The surface of the EKC/KEOPS complex subunit CGI121 (from Entelegynae) covered by this nanobody combined an exposed strand edge, a neighbouring helical face and several loops. Hydrophobic side chains lined much of it, with charged ones scattered around them.

Target sequence: MERQSKKLKTSEMMPDPDRQLRTPNVIFLFYENIENMKEIKDSLLKGKLKAAVVNPELIYHSDQLLLASHKSLYSYKNNQLKTKSTYTELLYNLFPTKSIRDSLKVFGVQDDGTAAIFVVFSENNELSDDLKKLVKGSLVSVDKINEHRNLNSIKKLYKISKEISDEETILNLILSKMACKEFLL

Starting nanobody: QVQLVETGGGLVQPGGSLRLSCTASGFTFSKYIMNWVRQAPGKGLEWLSLIGSSGRVTSYADSVKGRFTISRDNAKNTLYLQMNSLQPDDTAVYFCARSNIGGGIVLLMYFSHWGQGTQVTVSS

Computed backbone of the complex, before any changes:
Amino acid sequence: MERQSKKLKTSEMMPDPDRQLRTPNVIFLFYENIENMKEIKDSLLKGKLKAAVVNPELIYHSDQLLLASHKSLYSYKNNQLKTKSTYTELLYNLFPTKSIRDSLKVFGVQDDGTAAIFVVFSENNELSDDLKKLVKGSLVSVDKINEHRNLNSIKKLYKISKEISDEETILNLILSKMACKEFLL
Amino acid sequence: QVQLVETGGGLVQPGGSLRLSCTASGFTFSKYIMNWVRQAPGKGLEWLSLIGSSGRVTSYADSVKGRFTISRDNAKNTLYLQMNSLQPDDTAVYFCARSNIGGGIVLLMYFSHWGQGTQVTVSS
Repeated sequence: MERQSKKLKTSEMMPDPDRQLRTPNVIFLFYENIENMKEIKDSLLKGKLKAAVVNPELIYHSDQLLLASHKSLYSYKNNQLKTKSTYTELLYNLFPTKSIRDSLKVFGVQDDGTAAIFVVFSENNELSDDLKKLVKGSLVSVDKINEHRNLNSIKKLYKISKEISDEETILNLILSKMACKEFLL
Repeated sequence: QVQLVETGGGLVQPGGSLRLSCTASGFTFSKYIMNWVRQAPGKGLEWLSLIGSSGRVTSYADSVKGRFTISRDNAKNTLYLQMNSLQPDDTAVYFCARSNIGGGIVLLMYFSHWGQGTQVTVSS
């Protein structure tokens, strides 16, 4: 028996985001071979680029981005932002301690970086062409984040023992420390 | 070909519980963010919940938070929705949906593929 997704064609069954969404959609893009990171940083600082620009070397798994993004949107909805925007809040939510400055320094745009994850919050699933026109690099699969991560630096940041090698354990520890940091002294 | 098949719907009394399943085939299930969406009679689509590809990160619409629990078993290519404290306005067709991954872009609330749905009816 075939209960076929073909009978539920995307155009016929697509959600109406303007009528259904109460929370902005989250868009992830991964670029590598970026040639103009200083221009991207300048556009971000001037408020022309509306995105989080995330250092991929410290991302172990894309679920970190998902968790950080949803915590940011939750904080925005409840008027509980700790930082100036949902995008700086996302960077804060990635970091294992309550230091806003260190969060932005460590996870934010790196002057000499050649790869970056872009996170955009959009109410209608639309991505402005402005971002794609700005970034001079190669748009690649998010799966390639694990080719750019620095496992030793990640373990140092999240205070994970060097002897732990199980991937599921490492991810669980990272996500737990992100989720529970508001209860730290 | 990509297939998503929902099961577990039915008739239940108010305050009751149901567990929905969605069996996936034709793609690498463990790479995708998965969603539950419903459509009540005569109404538009309502997003309910998502779960990250590892199964460790979840999010819920306010209307179901605390009553519904999304989970997945990547070894069985199966997505679940545990629904508790059901009320008549939970009556709907429930769909599992796969978030879009195209051209290196991940769109969480744009669903590339849908199941046919399973009917849930909450009535005394």

Every structure here, and every gain, loss or tie, was computed rather than measured. Residues are numbered sequentially along each chain, not by an antibody scheme.

In the starting design, the first running best, CDR3 paired its backbone with the strand at target V26 and F28. CDR2 lay against the helices around target D63, L66 and L175.

V106->L + L108->F, both in CDR3, made predicted affinity fall sharply. Binder V106 and L108 had formed the strand pairing, with their side chains against target F28 and V142, and V26 and L66, respectively. The variant could not be placed reliably. Larger side chains may have crowded the paired segment, though neither edit could be blamed alone.

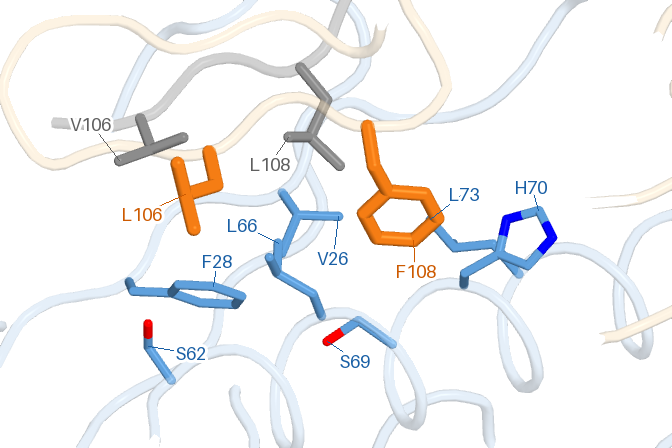
V106->L + L108->F near target V26, F28 and L66, with old side chains in gray, new ones in orange and target residues in blue. The close-ups each come from a single predicted structure, whose polar contacts are dashed; a bond that most other predictions lack is treated as absent in the text.

With G55->Y + S59->D in CDR2, the design was expected to be a much weaker binder. Binder G55 had only grazed target D63, while S59 had rested on target H70 and hydrogen-bonded to it. No dependable pose emerged, so lost glycine flexibility and a disturbed histidine contact both remained possible causes.

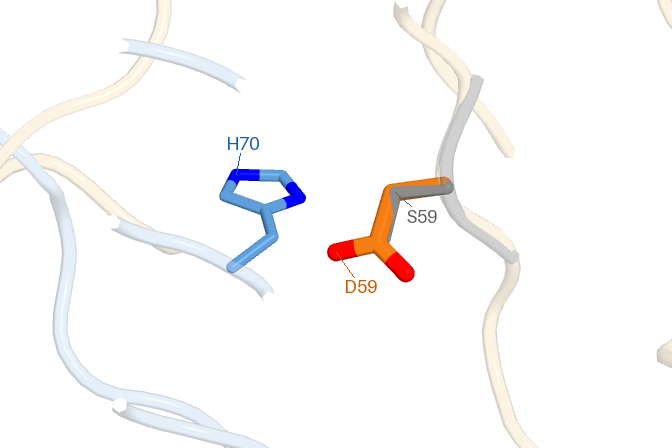
S59->D beside target H70, with the variant overlaid on the earlier pose.

M109->T in CDR3 left predicted affinity about level and was not kept. Methionine had leaned on target N25, its backbone bonding to target N25 and N125. In a shifted pose, threonine retained the backbone bond to N25 and reached both asparagines with its hydroxyl, apparently an even trade of packing for polar contacts.

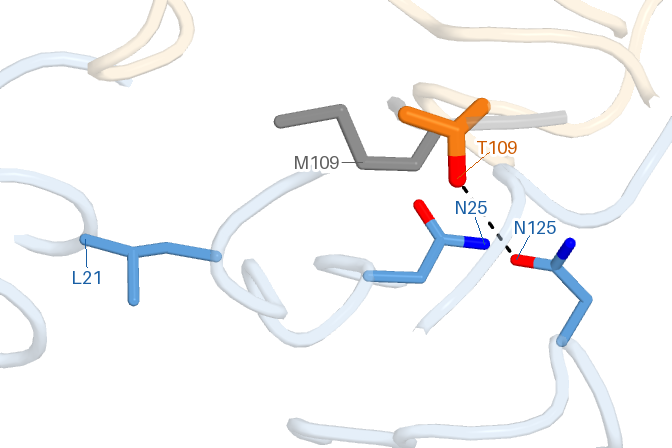
M109->T with target L21, N25 and N125.

The CDR3 edit F111->L underperformed in silico. The phenylalanine had lain against target P15, and the leucine variant gave no trustworthy complex. Aromatic faces pack well on proline rings, which a smaller aliphatic side chain may have failed to match.

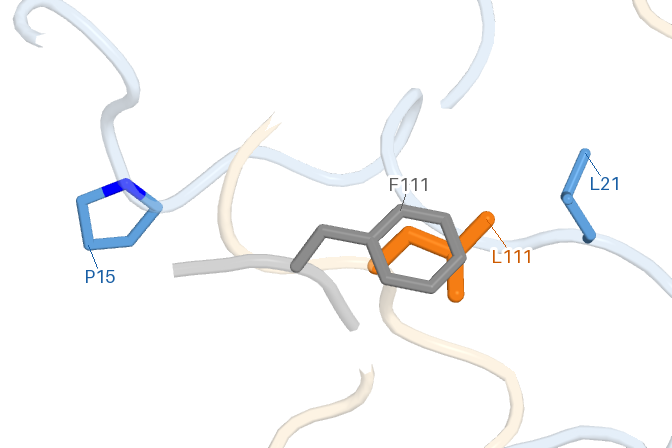
F111->L with target P15 and L21.

Predicted affinity fell steeply with V57->I + G103->L. Binder V57 in CDR2 had nestled among target D63, L66, L67 and L175, and G103 in CDR3 had brushed target L139. The new binding mode was uncertain. Either an extra methyl in a snug site or a side chain on the glycine could have been responsible.

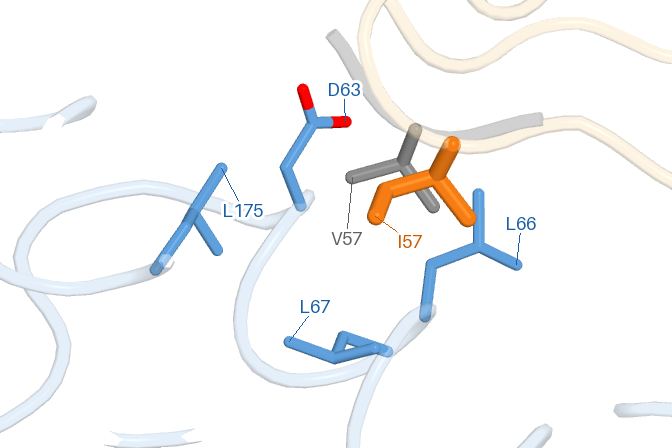
V57->I among target D63, L66, L67 and L175.

G104->I in CDR3 was expected to give a weaker binder. The glycine had skimmed two target stretches, F28 to F30 and L139 to V142. A branched side chain probably lacked room between them, although the variant's placement was too uncertain to show this.

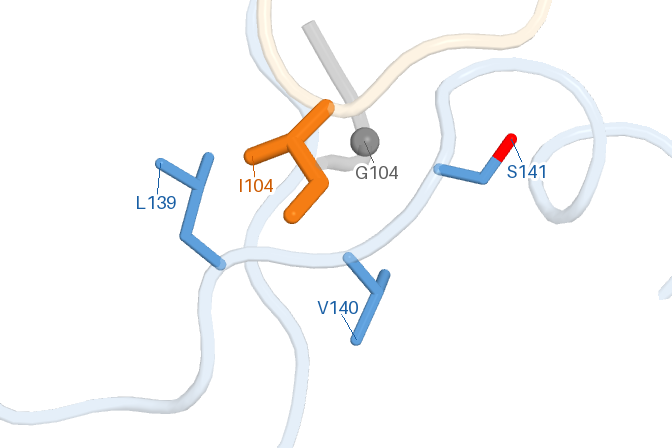
G104->I near target L139, V140 and S141.

S112->D outperformed the start in silico and became the running best. Neither serine nor aspartate at this CDR3 position held a steady contact with the target, so the contacts did not explain the gain.

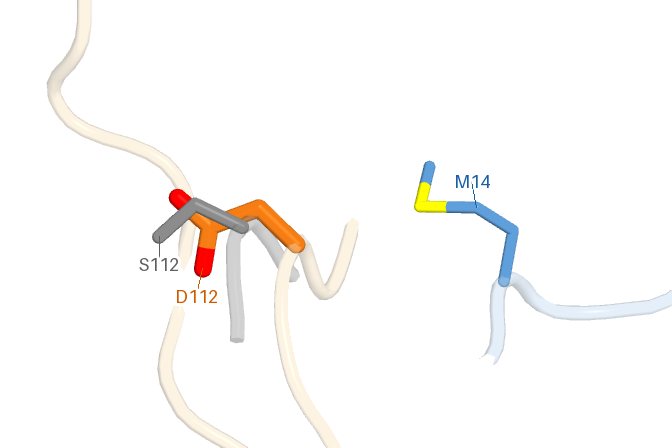
S112->D, shown with target M14.

On that background, V106->F lowered predicted affinity. Phenylalanine preserved the backbone bond and packing with target F28 but gave up valine's contact with target V142. The pose moved, bringing binder I33 onto target L66 and binder L45 onto target M14, without making up the loss. The site seemed to suit a compact side chain, consistent with the earlier design that carried leucine here.

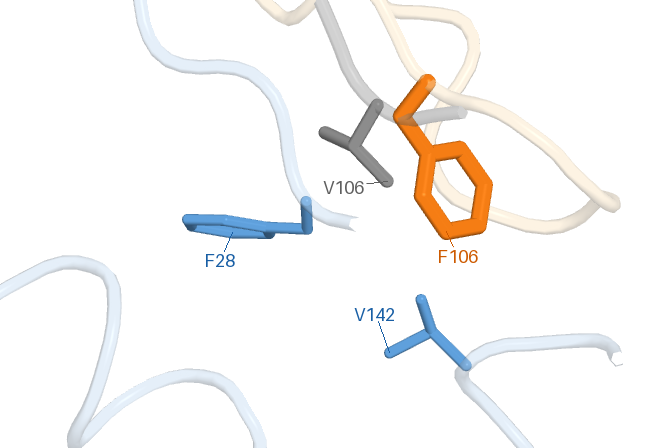
V106->F with target F28 and V142.

The design carrying G52->S in CDR2 underperformed the running best in silico. Glycine had made only glancing contact with target D63 and L66. Serine added a hydrogen bond to D63, but binder S54 lost its backbone bond to that aspartate, and binder K31 lost its salt bridge to target D143. The new bond appeared to cost more than it returned.

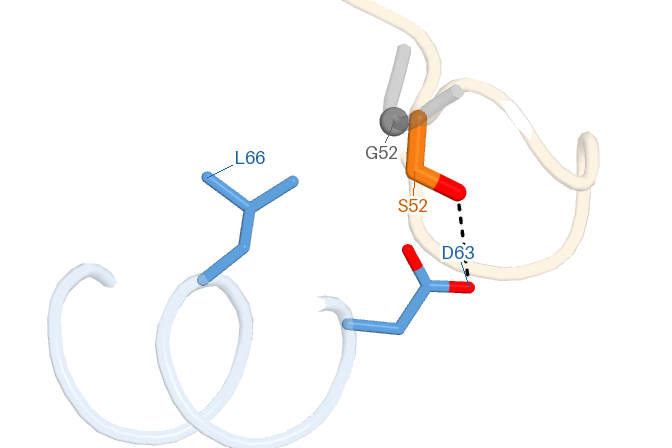
G52->S beside target D63 and L66.

For R56->Q + L108->Y, predicted affinity fell. Binder R56 in CDR2 had formed a salt bridge with target E168; glutamine hydrogen-bonded to the backbone of target E168 and N172 but offered no charge. Tyrosine at binder position 108 still touched target V26, yet lost the backbone pairing with it and the packing on target L66. Either set of losses could have mattered.

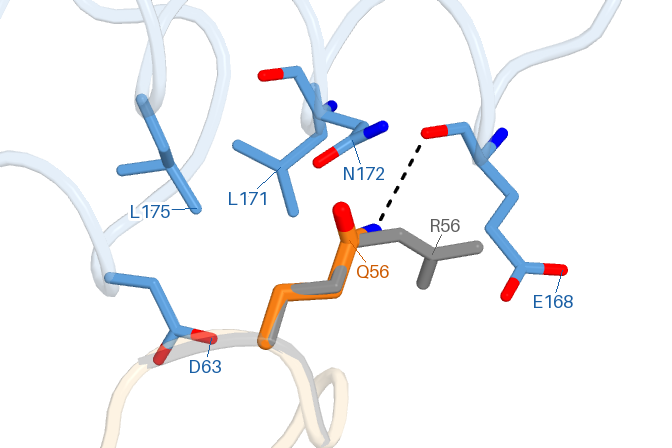
R56->Q near target E168, L171, N172 and L175.

A weaker binder was expected from S54->I in CDR2. Serine had held target D63 through both backbone and hydroxyl, whereas isoleucine lay against target L171. The salt bridge from binder R56 to target E168 also disappeared, as did binder V57's contact with target D63. New contacts elsewhere, with target L66 and S176, apparently could not replace this polar network.

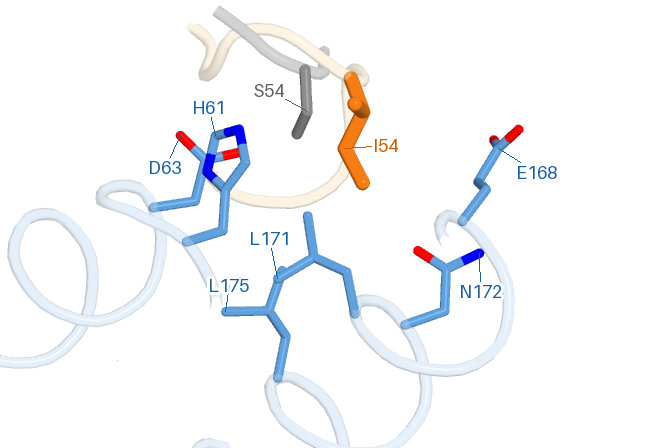
S54->I with target D63, E168 and L171 among the surrounding residues.

Predicted affinity rose with S53->L + Y110->E, and both edits joined D112 in the running best. In CDR2, serine had hovered near target H61 to D63, while leucine packed against H61 and made a backbone hydrogen bond to D63. In CDR3, glutamate surrendered tyrosine's packing on target M14 and N125 and only grazed target L8 and T10. The pose shifted, letting binder F111 pair its backbone with target L8 and binder W114 rest on that leucine. The two edits' contributions could not be separated.

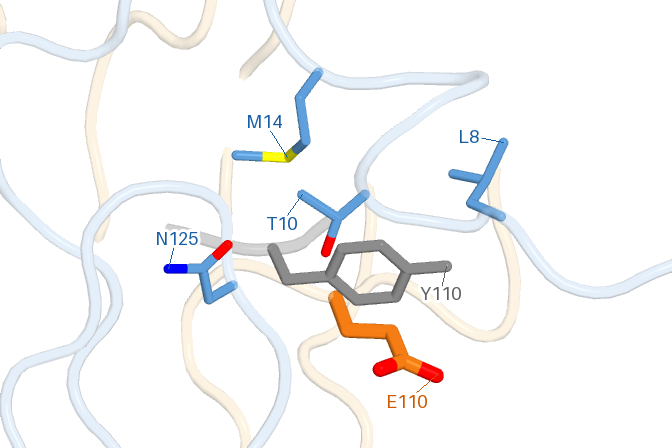
Y110->E with target L8, T10, M14 and N125.

G52->R underperformed the new running best by a wide margin in silico. Glycine had sat just off target D63 and L66, and the arginine variant found no reliable pose despite the nearby negative charge. Together with the serine result, this suggested that the position had little room for any side chain.

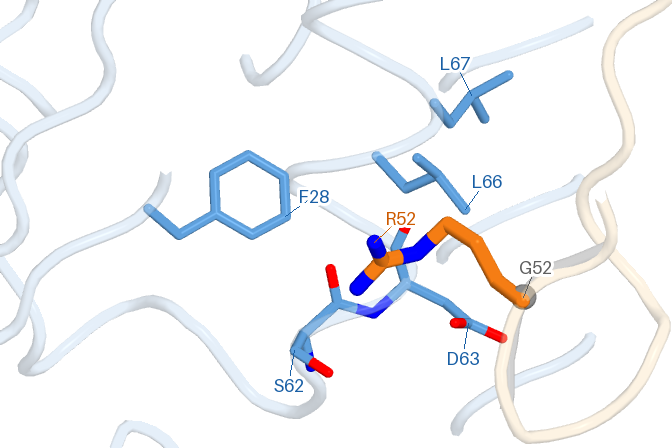
G52->R overlaid on the earlier pose, near target F28, D63 and L66.

After E110->M, the design was expected to be a weaker binder. Like glutamate, methionine made only faint contact, now with target D18, N25 and N125. The pose changed, and although binder S59 gained a hydrogen bond to target H70, binder F111 and W114 let go of target L8. Position 110 may therefore have acted through the seating of the loop more than through direct contact.

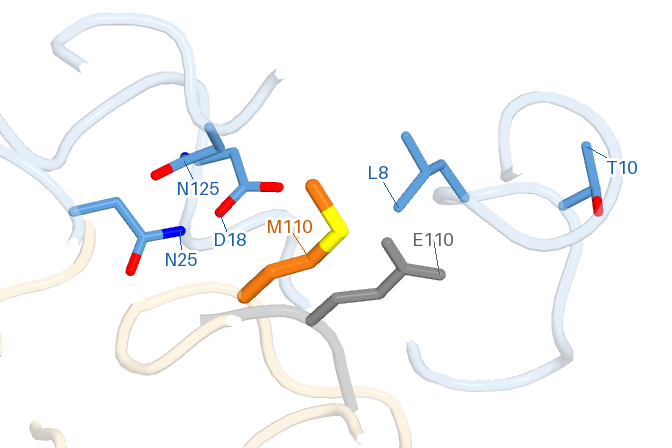
E110->M with target L8, T10, D18, N25 and N125.

L53->P brought a large fall in predicted affinity. Proline lost leucine's packing on target H61 and its backbone bond to target D63. The backbone bonds from binder S54 to target D63 and from binder F111 to target L8 went too, while binder S59 gained a bond to target H70. Proline has no amide hydrogen to donate and restricts the backbone, which probably spoiled the loop's grip on the aspartate.

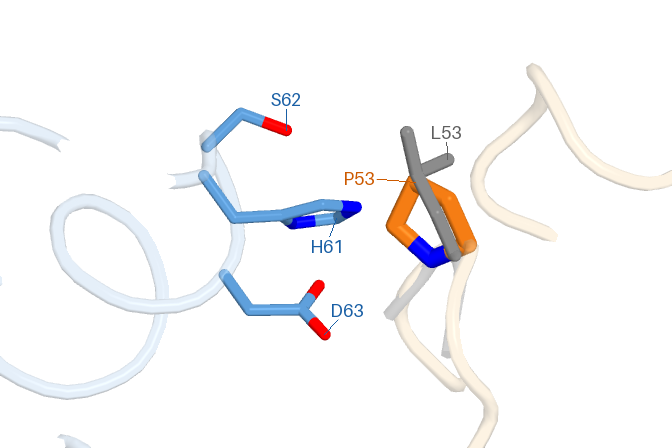
L53->P beside target H61, S62 and D63.

M109->Y far outperformed the running best in silico and was carried forward. Tyrosine kept methionine's packing and backbone bond with target N25 and added packing on target R22, a favorable kind of partner for an aromatic ring. As the pose shifted, binder framework residues V37 and L45 met target L21, and L45 moved from target M13 to P15. The contacts with target L8 were released. Since threonine had been neutral here on an earlier background, the ring's broad surface and the accompanying framework packing were plausible sources of the gain.

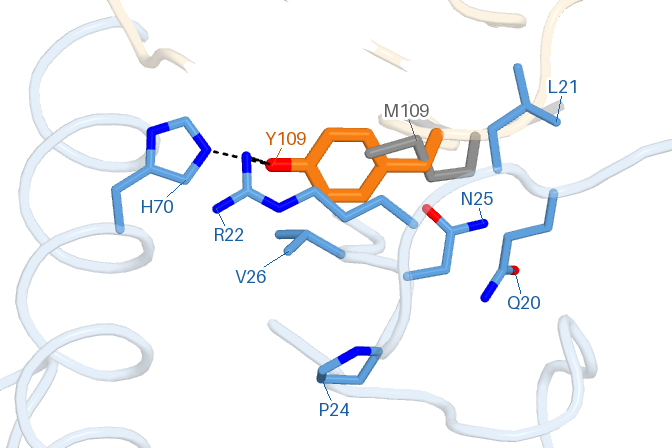
M109->Y near target L21, R22 and N25.

The best design overall carried S53->L + M109->Y + Y110->E + S112->D and was expected to be a much stronger binder than the start.

Final sequence: QVQLVETGGGLVQPGGSLRLSCTASGFTFSKYIMNWVRQAPGKGLEWLSLIGLSGRVTSYADSVKGRFTISRDNAKNTLYLQMNSLQPDDTAVYFCARSNIGGGIVLLYEFDHWGQGTQVTVSS

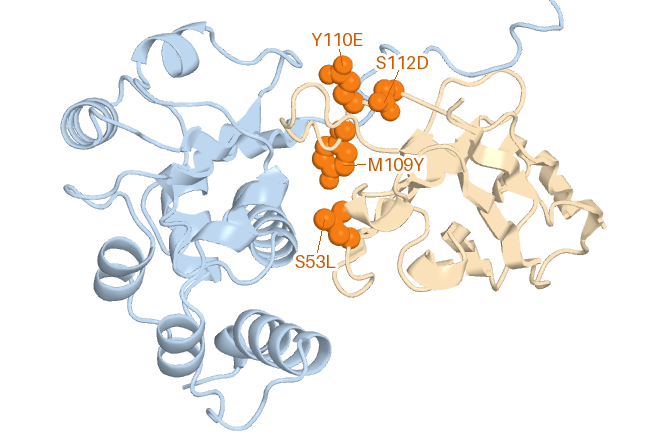
The whole final complex, with the target in pale blue, the binder in pale orange and side chains that differ from the start as orange spheres.

Against this target, the predictions favored a CDR3 that paired its backbone with target V26 and F28, using moderately sized aliphatic side chains at binder V106 and L108. Beside that segment they favored aromatics, with binder Y109 on target R22 and N25, and binder F111 joining hydrophobic framework residues on the target loop from M14 to L21. Acidic residues at binder 110 and 112 were also preferred, for reasons that direct contacts left unclear.

On the helical face, the favored CDR2 placed L53 on target H61, held target D63 through its backbone and the S54 hydroxyl, paired R56 with target E168, and fitted V57 among the target's leucines. The predictions argued against replacing binder G52 or G104, putting proline at 53, making 54 hydrophobic or enlarging 106. Extra bulk at binder 55, 57, 103 and 108, a neutral residue at 56 and an acid at 59 also looked unfavorable, though each was seen only alongside another edit.